Client: Which surface of the target does this binder cover?

Consultant: The target is an endolysin from an unclassified Caudoviricetes phage. The 82-residue minibinder covers a helical patch and a neighbouring loop, where hydrophobic and positively charged side chains mix. All structures and binding outcomes here are computed, not measured.

Client: The target sequence is: MIKEGVDLVIRFEGYSSTPYRCAAGVWTIGYGTTRYPDGRRVTSDDPECTKQQAEAWLHHELEKAERVVMMYCKPYLNDKQRAALASFVYNLGSGAFKASTLRRRINSGDWDDVPYQLSRWNKAGGRVLRGLVRRRTAEAELWNDGVGTYDVDVFNRG

The starting binder is: EEESIYESENFREAAVLLSKFYEKIKETEASEYKETAAEFFESVFGANLEAFKQLIENIAEDIGEDDLLELKDEILEKLYAI

Predicted complex (target, then binder):
């Protein structure tokens, strides 16, 4: 997982040094961590974390999300493209990604549609939330940055 | 709170409607959405109900058939009641 992907998620995830219950009632710590790298779930009695620990846990989860992206996407995707989609998987879950029109458009080569397909995922409680709109836009920007590197790669290969 | 959403009467009713939604999809867009049933169940079991609601909405919009849009509204009604 590239640093740009980790930084994107940190930008939109709140930080907590102590365990708290998220809106779904799940014990959460750091940058949205619900399960530690060793597989143990977060509990109310867990000690305070540092931002460095929270970032390491996030990086581990984003590597798992990146593997989900590679599992369900047929074409080669570069590190920026995978990071953008891993952010989506971290926020929305592997099942939603697997079943999404977003994934279908990636696999059919309709990559111009990817920013739109990301943008459709902006609701909580049936309402559009501005924070989710901004998050999807940032993911689309990172995806587009990744697409742009192919033109550079072609020129460099000569 | 300790009771799973999968034990809710509203969830059971939504699951019946989801089966009908899936069978309708198979009738209208069988090739593109053949794997959709397994993906729906994985999405629900993935414990992100908000993502699942948006998934159903997006698929119903993409297909655009009145029967699917109506089933989508009924499913969402049951899921919002949880």
């Amino acid at each position: 997982m590239i640093k740009e992907g980790v930084d994107l998620v940190i930008r939109f995830e709140g930080y907590s040094s102590t365990p708290y219950r998220c809106a779904a009632g799940v014990w959460t710590i750091g940058y949205g961590t619900t399960r530690y790298p060793d597989g143990r779930r977060v509990t109310s009695d867990d000690p305070e974390c540092t931002k460095q620990q929270a970032e390491a846990w996030l990086h581990h989860e984003l590597e798992k999300a990146e593997r989900v992206v590679m599992m369900y996407c047929k074409p080669y995707l570069n590190d920026k493209q995978r990071a953008a989609l891993a952010s989506f998987v971290y926020n929305l879950g592997s099942g939603a990604f697997k079943a999404s029109t977003l994934r279908r458009r990636i696999n059919s080569g309709d990559w111009d549609d990817v920013p739109y397909q990301l943008s459709r995922w902006n609701k909580a409680g049936g309402r559009v939330l501005r924070g989710l709109v901004r998050r999807r836009t940032a993911e689309a920007e990172l995806w587009n940055d990744g697409v742009g590197t192919y033109d550079v790669d072609v020129f460099n290969r000569g | 709170e300790e009771e799973s959403i999968y034990e809710s009467e509203n969830f059971r009713e939504a699951a019946v409607l989801l089966s009908k939604f899936y069978e309708k999809i198979k009738e209208t867009e069988a090739s593109e959405y053949k794997e959709t049933a397994a993906e729906f169940f994985e999405s629900v079991f993935g414990a992100n109900l908000e993502a699942f609601k948006q998934l159903i909405e997006n698929i119903a919009e993409d297909i655009g058939e009145d029967d699917l849009l109506e089933l989508k509204d009924e499913i969402l009604e049951k899921l919002y009641a949880i």

Is binding better after mutating the binder's Asn58 to Asp?

Consultant: No, it's predicted to be far worse. Asn58, in helix 3, rests against target Arg120 and makes a backbone hydrogen bond to it. Asp might seem to suit an arginine, yet the mutant has no reliable bound arrangement, suggesting that the neutral amide matters.

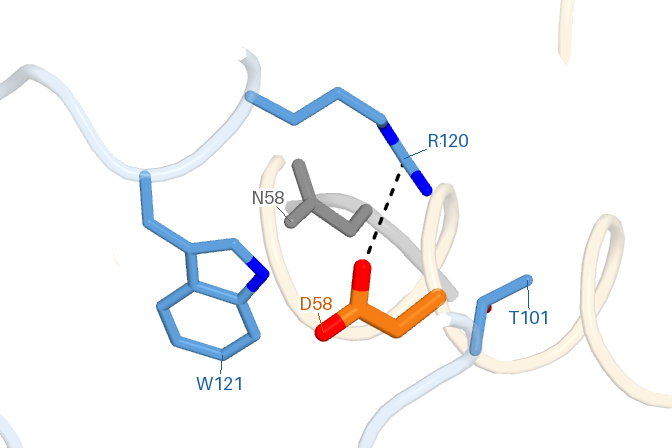
Asn58 to Asp near target Thr101, Arg120 and Trp121, with the old side chain gray, the new one orange and target residues blue. Throughout, dashed lines are the polar contacts of just the one model drawn; the text counts only contacts that most of the models share.

Client: What happens to affinity with Glu9 to Lys and Ala51 to Gly?

Consultant: Predicted affinity falls. Position 9, in helix 1, has no lasting target contact either way. Ala51, in helix 3, packs against target Leu92, whereas Gly only grazes Leu92, Ala96 and Trp121. Binder Asn48 gains packing on that leucine, but losing the methyl may loosen both interface and helix. Neither mutation is tested alone.

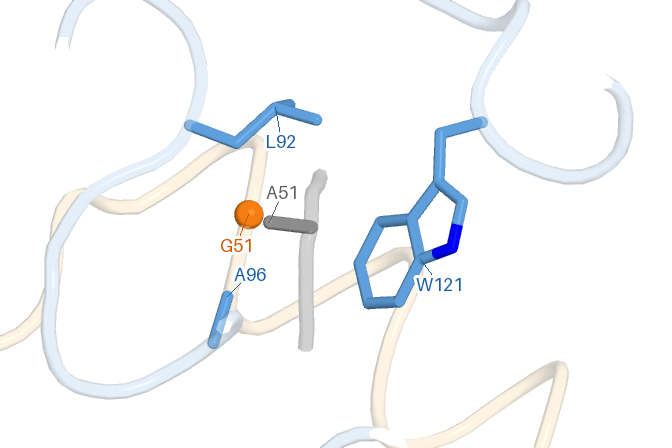
Ala51 to Gly near target Leu92, Ala96 and Trp121.

Client: Would Tyr33 to Trp make the binder hold more firmly?

Consultant: No, less firmly in the model. Tyr33, in helix 2, lies against target Arg104, while Trp finds no steady partner, perhaps because of its bulk. The binder shifts: its Phe45 and Gly46 engage target Gly95, but it loses Asn48's hydrogen bond to target Leu92 and Tyr80's packing on target Gly126.

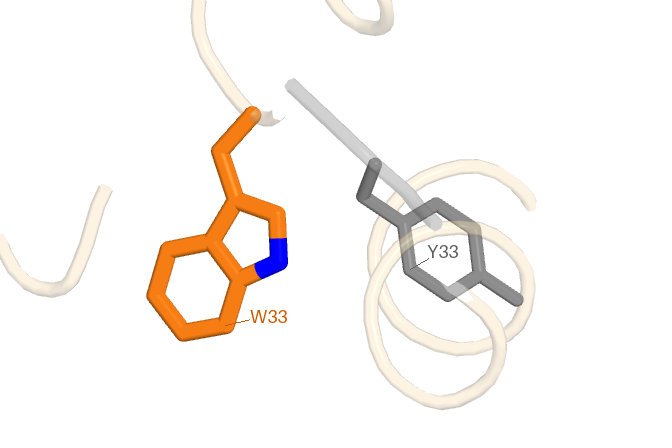
Tyr33 to Trp, with the old binder overlaid on the new pose and no target residue close enough to draw.

Client: How would you describe the impact of Ser43 to Thr with Glu50 to Arg?

Consultant: Strongly negative, the prediction says, with no credible complex. Ser43, in helix 2, has no steady contact, but Glu50, in helix 3, packs on target Ala124 and hydrogen-bonds to the backbone of Gly125. Reversing its charge beside a basic loop may be responsible, though Thr could contribute.

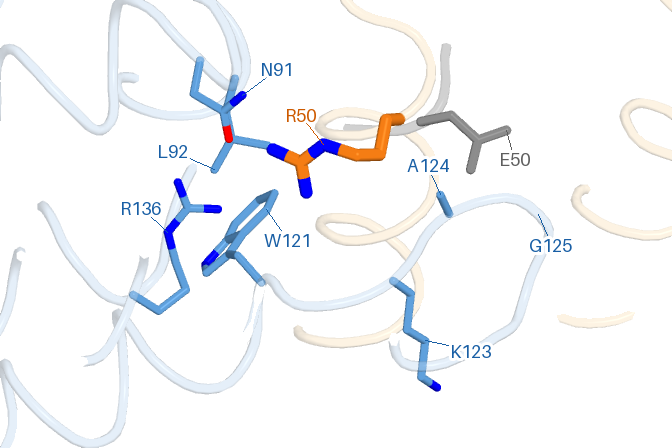
Glu50 to Arg, overlaid on the earlier pose, near target Lys123, Ala124 and Gly125.

Client: Does Thr36 to Val with Ser43 to Ala help or hurt?

Consultant: It's predicted to help, and this mutant replaces the start as the working design. In helix 2, Val36 gives up threonine's hydrogen bond to target Arg104 and merely brushes it, while Ala43 lightly touches target Gly95. These contacts hardly explain the gain; alanine's preference for helices might contribute.

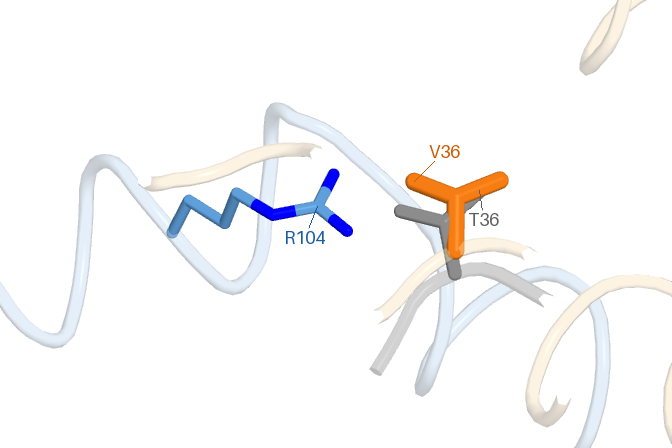
Thr36 to Val beside target Arg104.

Client: Is binding better after Gln54 to Asp and Leu68 to Asn?

Consultant: No, it's computed to be much worse. Gln54, in helix 3, packs on target Trp121 and Lys123 and hydrogen-bonds to the backbone of Asn122 and Lys123. The shorter Asp still touches Lys123 but bonds to the target backbone at Gly125 and Gly126, in a different pose. Position 68, in helix 4, makes no steady contact, although Asn there could weaken the fold.

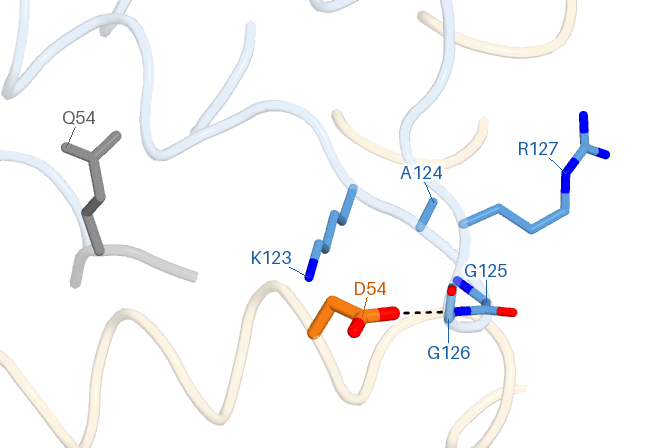
Gln54 to Asp near target Lys123, Gly125 and Gly126, with the old binder overlaid on the new pose.

Client: What does Val44 to Phe do to affinity?

Consultant: Modelled affinity rises, so Phe44 joins the working design. Neither side chain at this helix 2 position steadily touches the target, so the effect is probably indirect. Binder Glu42 gains hydrogen bonds to target Ser94 and the Gly95 backbone and packs on that glycine, while binder Glu32 loses a salt bridge to target Arg105.

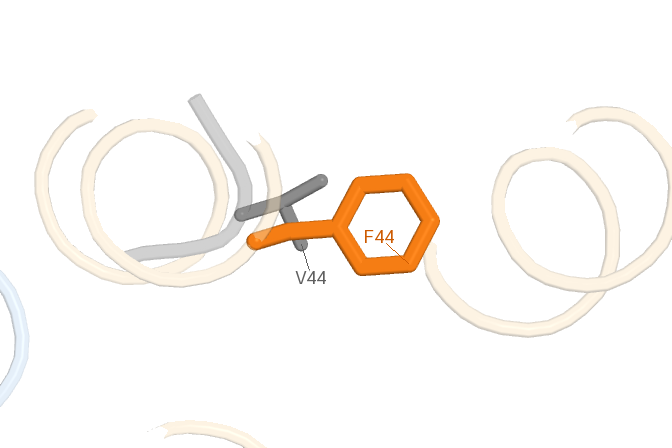
Val44 to Phe, with no target residue close enough to draw.

Client: Would the grip be firmer with Ile59 to Ser and Glu61 to Lys?

Consultant: No, it's predicted to be far weaker, with no dependable pose. In helix 3, Ile59 grazes target Ala99 and Glu61 forms a salt bridge with target Arg120. Lys could repel that arginine, and Ser could deprive the binder of hydrophobic packing.

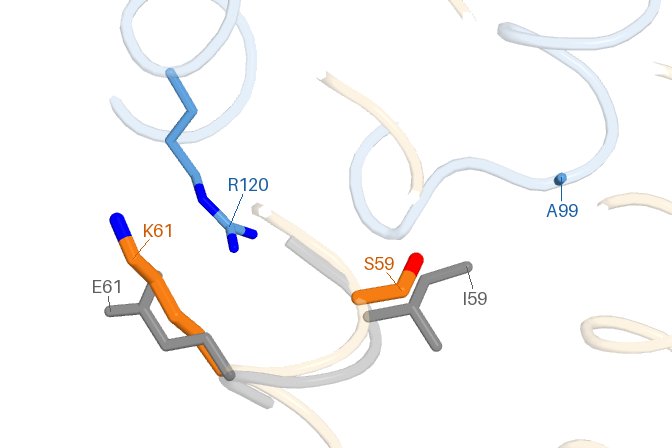
Glu61 to Lys and Ile59 to Ser near target Ala99 and Arg120.

Client: What is the impact of Gln54 to Ile with Asn58 to Glu?

Consultant: Very negative in the model, which cannot place the binder with confidence. Ile cannot reproduce glutamine's hydrogen bonds to the target loop, and Glu replaces the amide against target Arg120 with a longer, charged group. Either could be responsible.

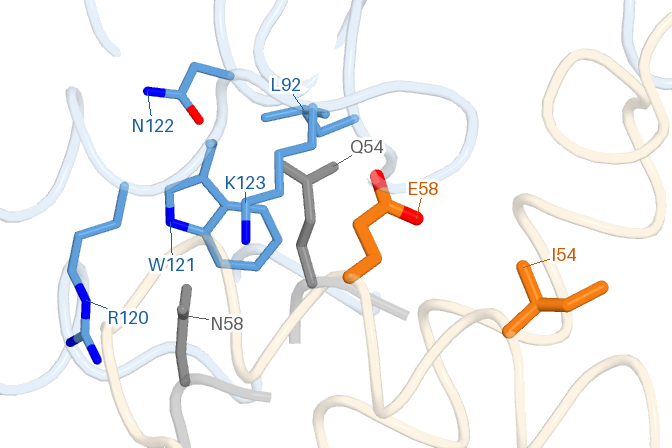
Gln54 to Ile and Asn58 to Glu, overlaid on the earlier pose, near target Arg120, Trp121, Asn122 and Lys123.

Client: Do Glu32 to Ile and Gln54 to Ile help or hurt?

Consultant: They're expected to hurt badly, and no convincing complex emerges. Glu32, in helix 2, lies against target Arg104 and makes a backbone hydrogen bond to it. Ile removes a complementary charge there, while position 54 again loses its amide, a plausible shared cause with the previous mutant.

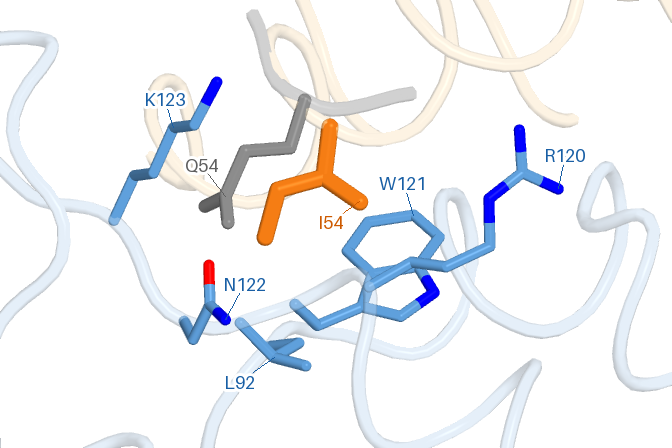
Gln54 to Ile, overlaid on the earlier pose, near target Trp121, Asn122 and Lys123.

Client: Is binding better with Glu32 to Gln and Asn58 to Asp?

Consultant: No, far worse by prediction, with no trustworthy pose. Gln removes the charge beside target Arg104, but Asp58, facing target Arg120, is already very damaging alone in the starting design and may suffice here.

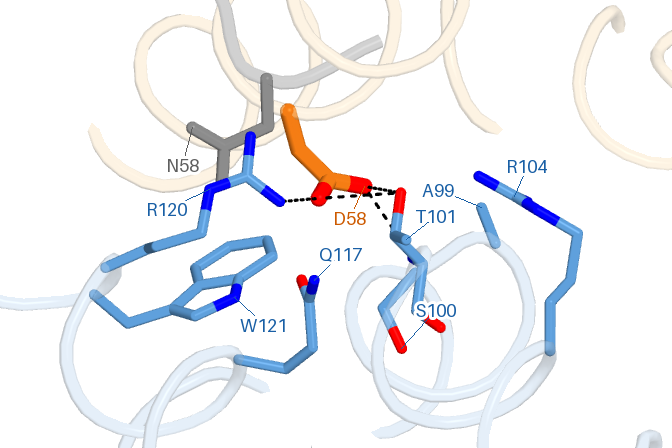
Asn58 to Asp near target Thr101, Arg104, Arg120 and Trp121.

Client: How does affinity respond to Glu32 to Tyr and Ala47 to Ile?

Consultant: Computed affinity falls. Tyr32 packs on target Ala99, Ser100 and Arg104 and hydrogen-bonds to the backbone of Lys98 and Ser100. In a binder loop, Ile47 loses alanine's faint contact with target Ala24 and Val26. Binder Glu39 gains a salt bridge to target Lys98 and binder Asn48 a hydrogen bond to target Leu92, but binder Glu42 releases target Ser94 and Gly95. The new contacts apparently don't repay the losses.

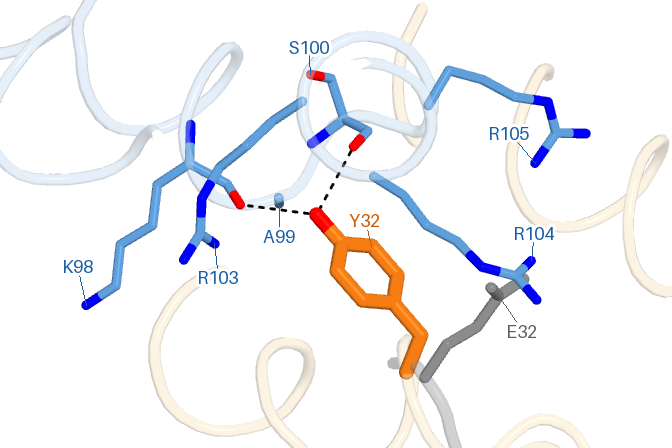
Glu32 to Tyr near target Lys98, Ala99, Ser100 and Arg104.

Client: Would Val36 to Leu with Leu55 to Tyr hold the target more firmly?

Consultant: No, far less firmly in the prediction, which leaves the pose uncertain. In the working design both residues pack on target Ala99, and Leu55, in helix 3, also meets target Trp121. Larger side chains may overcrowd this hydrophobic patch.

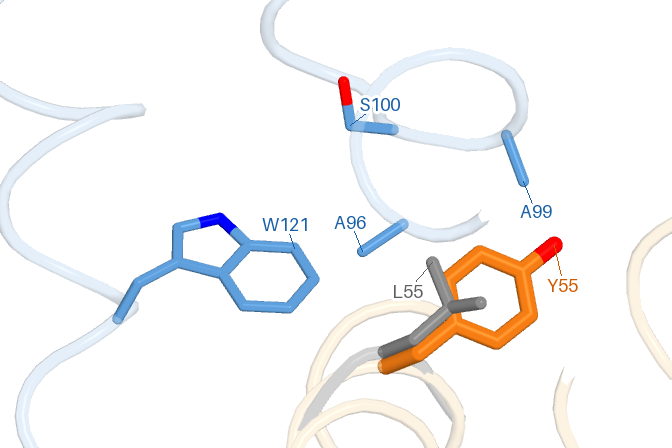
Leu55 to Tyr near target Ala96, Ala99 and Trp121.

Client: How would you describe the effect of Gln54 to Glu with Asp62 to Gln?

Consultant: Sharply negative as modelled, with no reliable docking. Glu keeps glutamine's shape, but its side chain cannot donate hydrogen bonds to the target backbone. Asp62, in helix 3, hydrogen-bonds to target Thr101 and forms a salt bridge with Arg120, which neutral Gln cannot do. Both losses could matter.

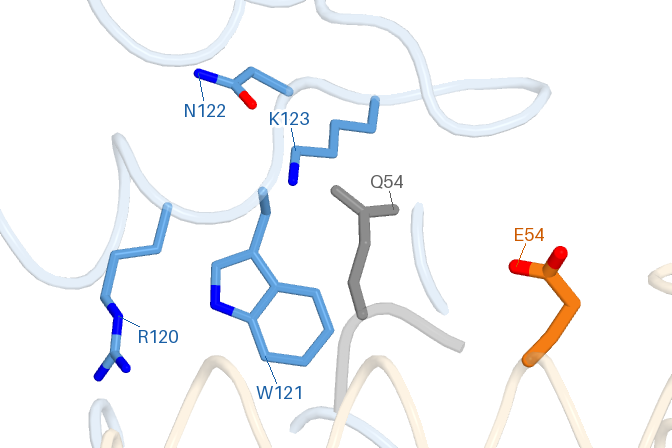
Gln54 to Glu, overlaid on the earlier pose, near target Trp121, Asn122 and Lys123.

Client: Does Glu74 to Lys help or hurt?

Consultant: It hurts predicted binding greatly, leaving no well-defined complex. Glu74, in helix 4, has no steady target contact, so the contacts don't explain this.

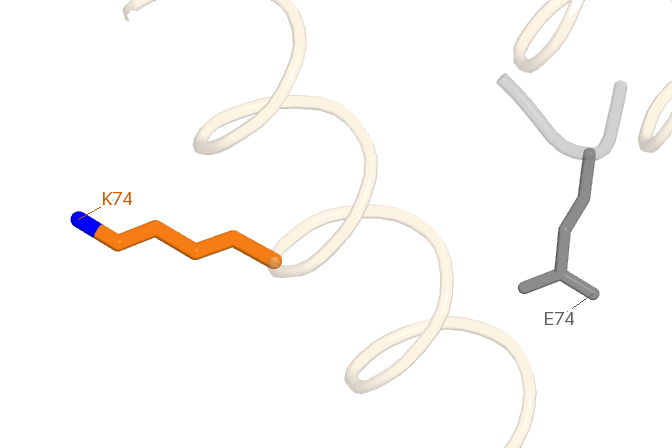
Glu74 to Lys, overlaid on the earlier pose, with no target residue close enough to draw.

Client: Is binding better after Glu42 to Met and Glu61 to Arg?

Consultant: No, it's predicted to be much worse, and the binder's placement is unresolved. Met cannot keep Glu42's salt bridge to target Lys98 or its hydrogen bonds to Ser94 and Gly95. Arg61 puts a positive charge opposite target Arg120. Both plausibly spoil the charge match.

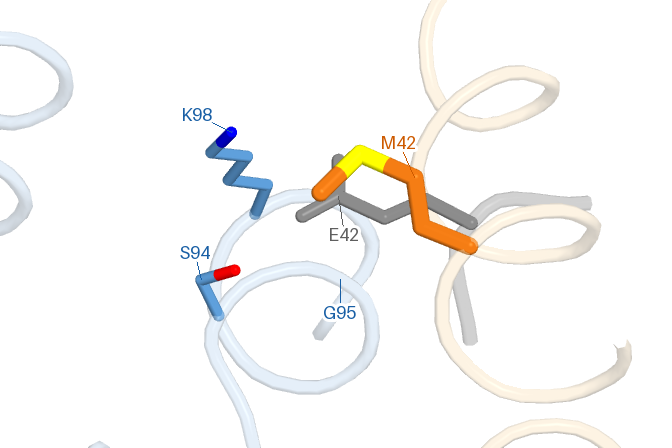
Glu42 to Met, overlaid on the earlier pose, near target Ser94, Gly95 and Lys98.

Client: What happens to affinity with Glu39 to Leu and Glu61 to Asp?

Consultant: Predicted affinity rises, and both enter the working design. Leu39, in helix 2, packs on target Lys98 and Ala99 as Glu does, and binder Phe40 now reaches that alanine too. Asp61 stays negative but only skims target Arg120, without the salt bridge. Hydrogen bonds also go, from binder Tyr33 to target Thr101 and from binder Glu42 to target Ser94 and Gly95. Better hydrophobic packing may outweigh these losses, though neither mutation is isolated.

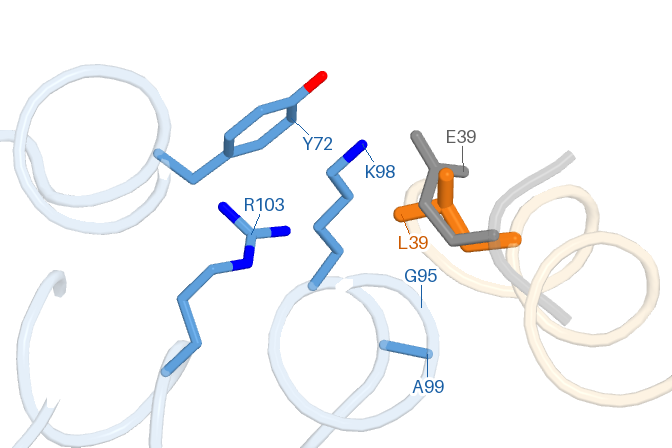
Glu39 to Leu near target Gly95, Lys98 and Ala99.

Client: Would Ile63 to Val give a firmer hold?

Consultant: No, the modelled hold is far weaker. Ile63, in helix 3, has no steady target contact, and Val only brushes target Arg104. That doesn't account for so large a drop; altered packing within the binder is one possibility.

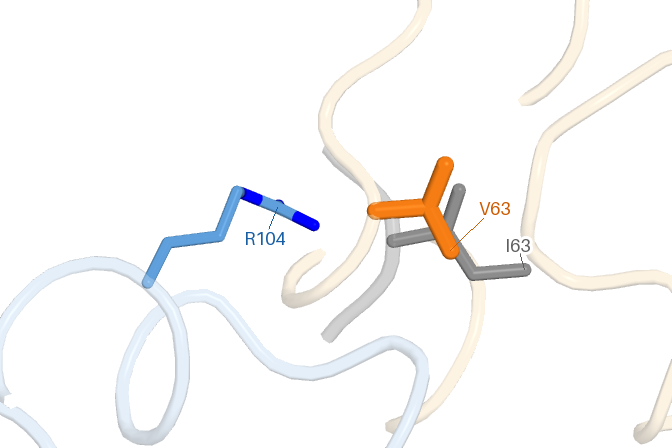
Ile63 to Val near target Arg104, with the old binder overlaid on the new pose.

Client: What impact do Tyr22 to Met and Glu65 to Leu have?

Consultant: A strongly negative one is predicted, with no secure pose. Neither Tyr22, in helix 1, nor Glu65, in a loop, steadily touches the target, so the contacts offer no explanation.

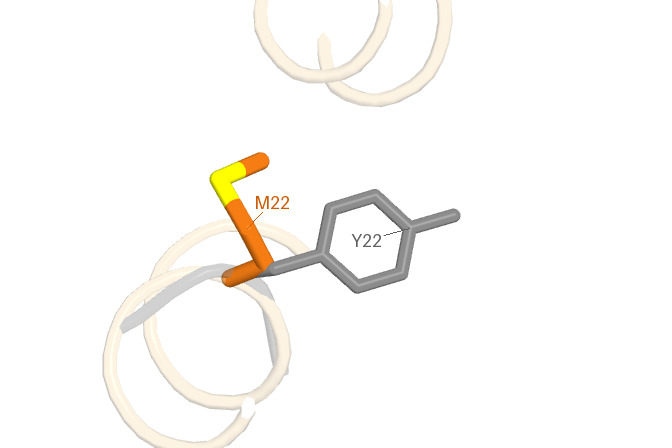
Tyr22 to Met, overlaid on the earlier pose, with no target residue close enough to draw.

Client: Which design comes out best overall?

Consultant: The one carrying Thr36 to Val, Glu39 to Leu, Ser43 to Ala, Val44 to Phe and Glu61 to Asp. Its interface is confidently modelled, and it's predicted to bind far better than the start. Its sequence is: EEESIYESENFREAAVLLSKFYEKIKETEASEYKEVAALFFEAFFGANLEAFKQLIENIADDIGEDDLLELKDEILEKLYAI

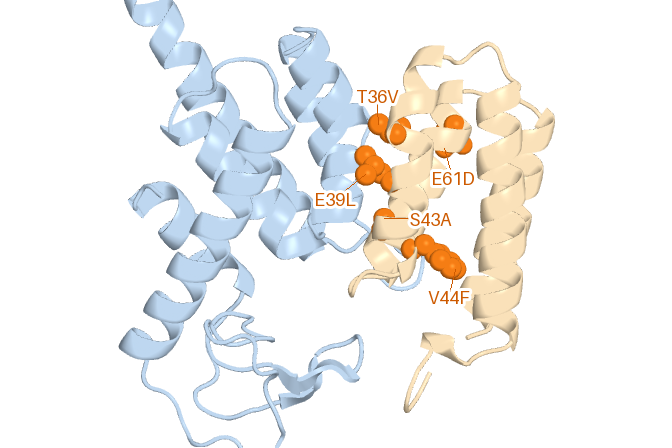
The final complex, with the target pale blue, the binder pale orange and side chains that differ from the start as orange spheres.

Client: So what does this target want from a binder?

Consultant: Along helix 3, the predictions favor neutral amides: Gln54 against the backbone of target Asn122 and Lys123, and Asn58 against target Arg120. They favor modestly sized hydrophobic residues nearby, with Ala51 on target Leu92 and Leu55 on target Ala99 and Trp121. Helix 2 extends that packing through Tyr33, Leu39, Phe40 and Ala43, with Phe44 apparently helping indirectly.

Acidic side chains meet the target's positive ones: binder Glu32, Glu42, Glu57 and Asp62 pair with target Arg104, Lys98, Lys123 and Arg120, respectively, while binder Glu50 holds the target loop. The predictions argue against turning acids into bases, replacing the amides at 54 and 58, enlarging Tyr33 or Leu55, or assuming that residues without target contacts, such as Ile63, are free to change. Where that advice rests on paired mutations, as at 54 and 55, it is less certain.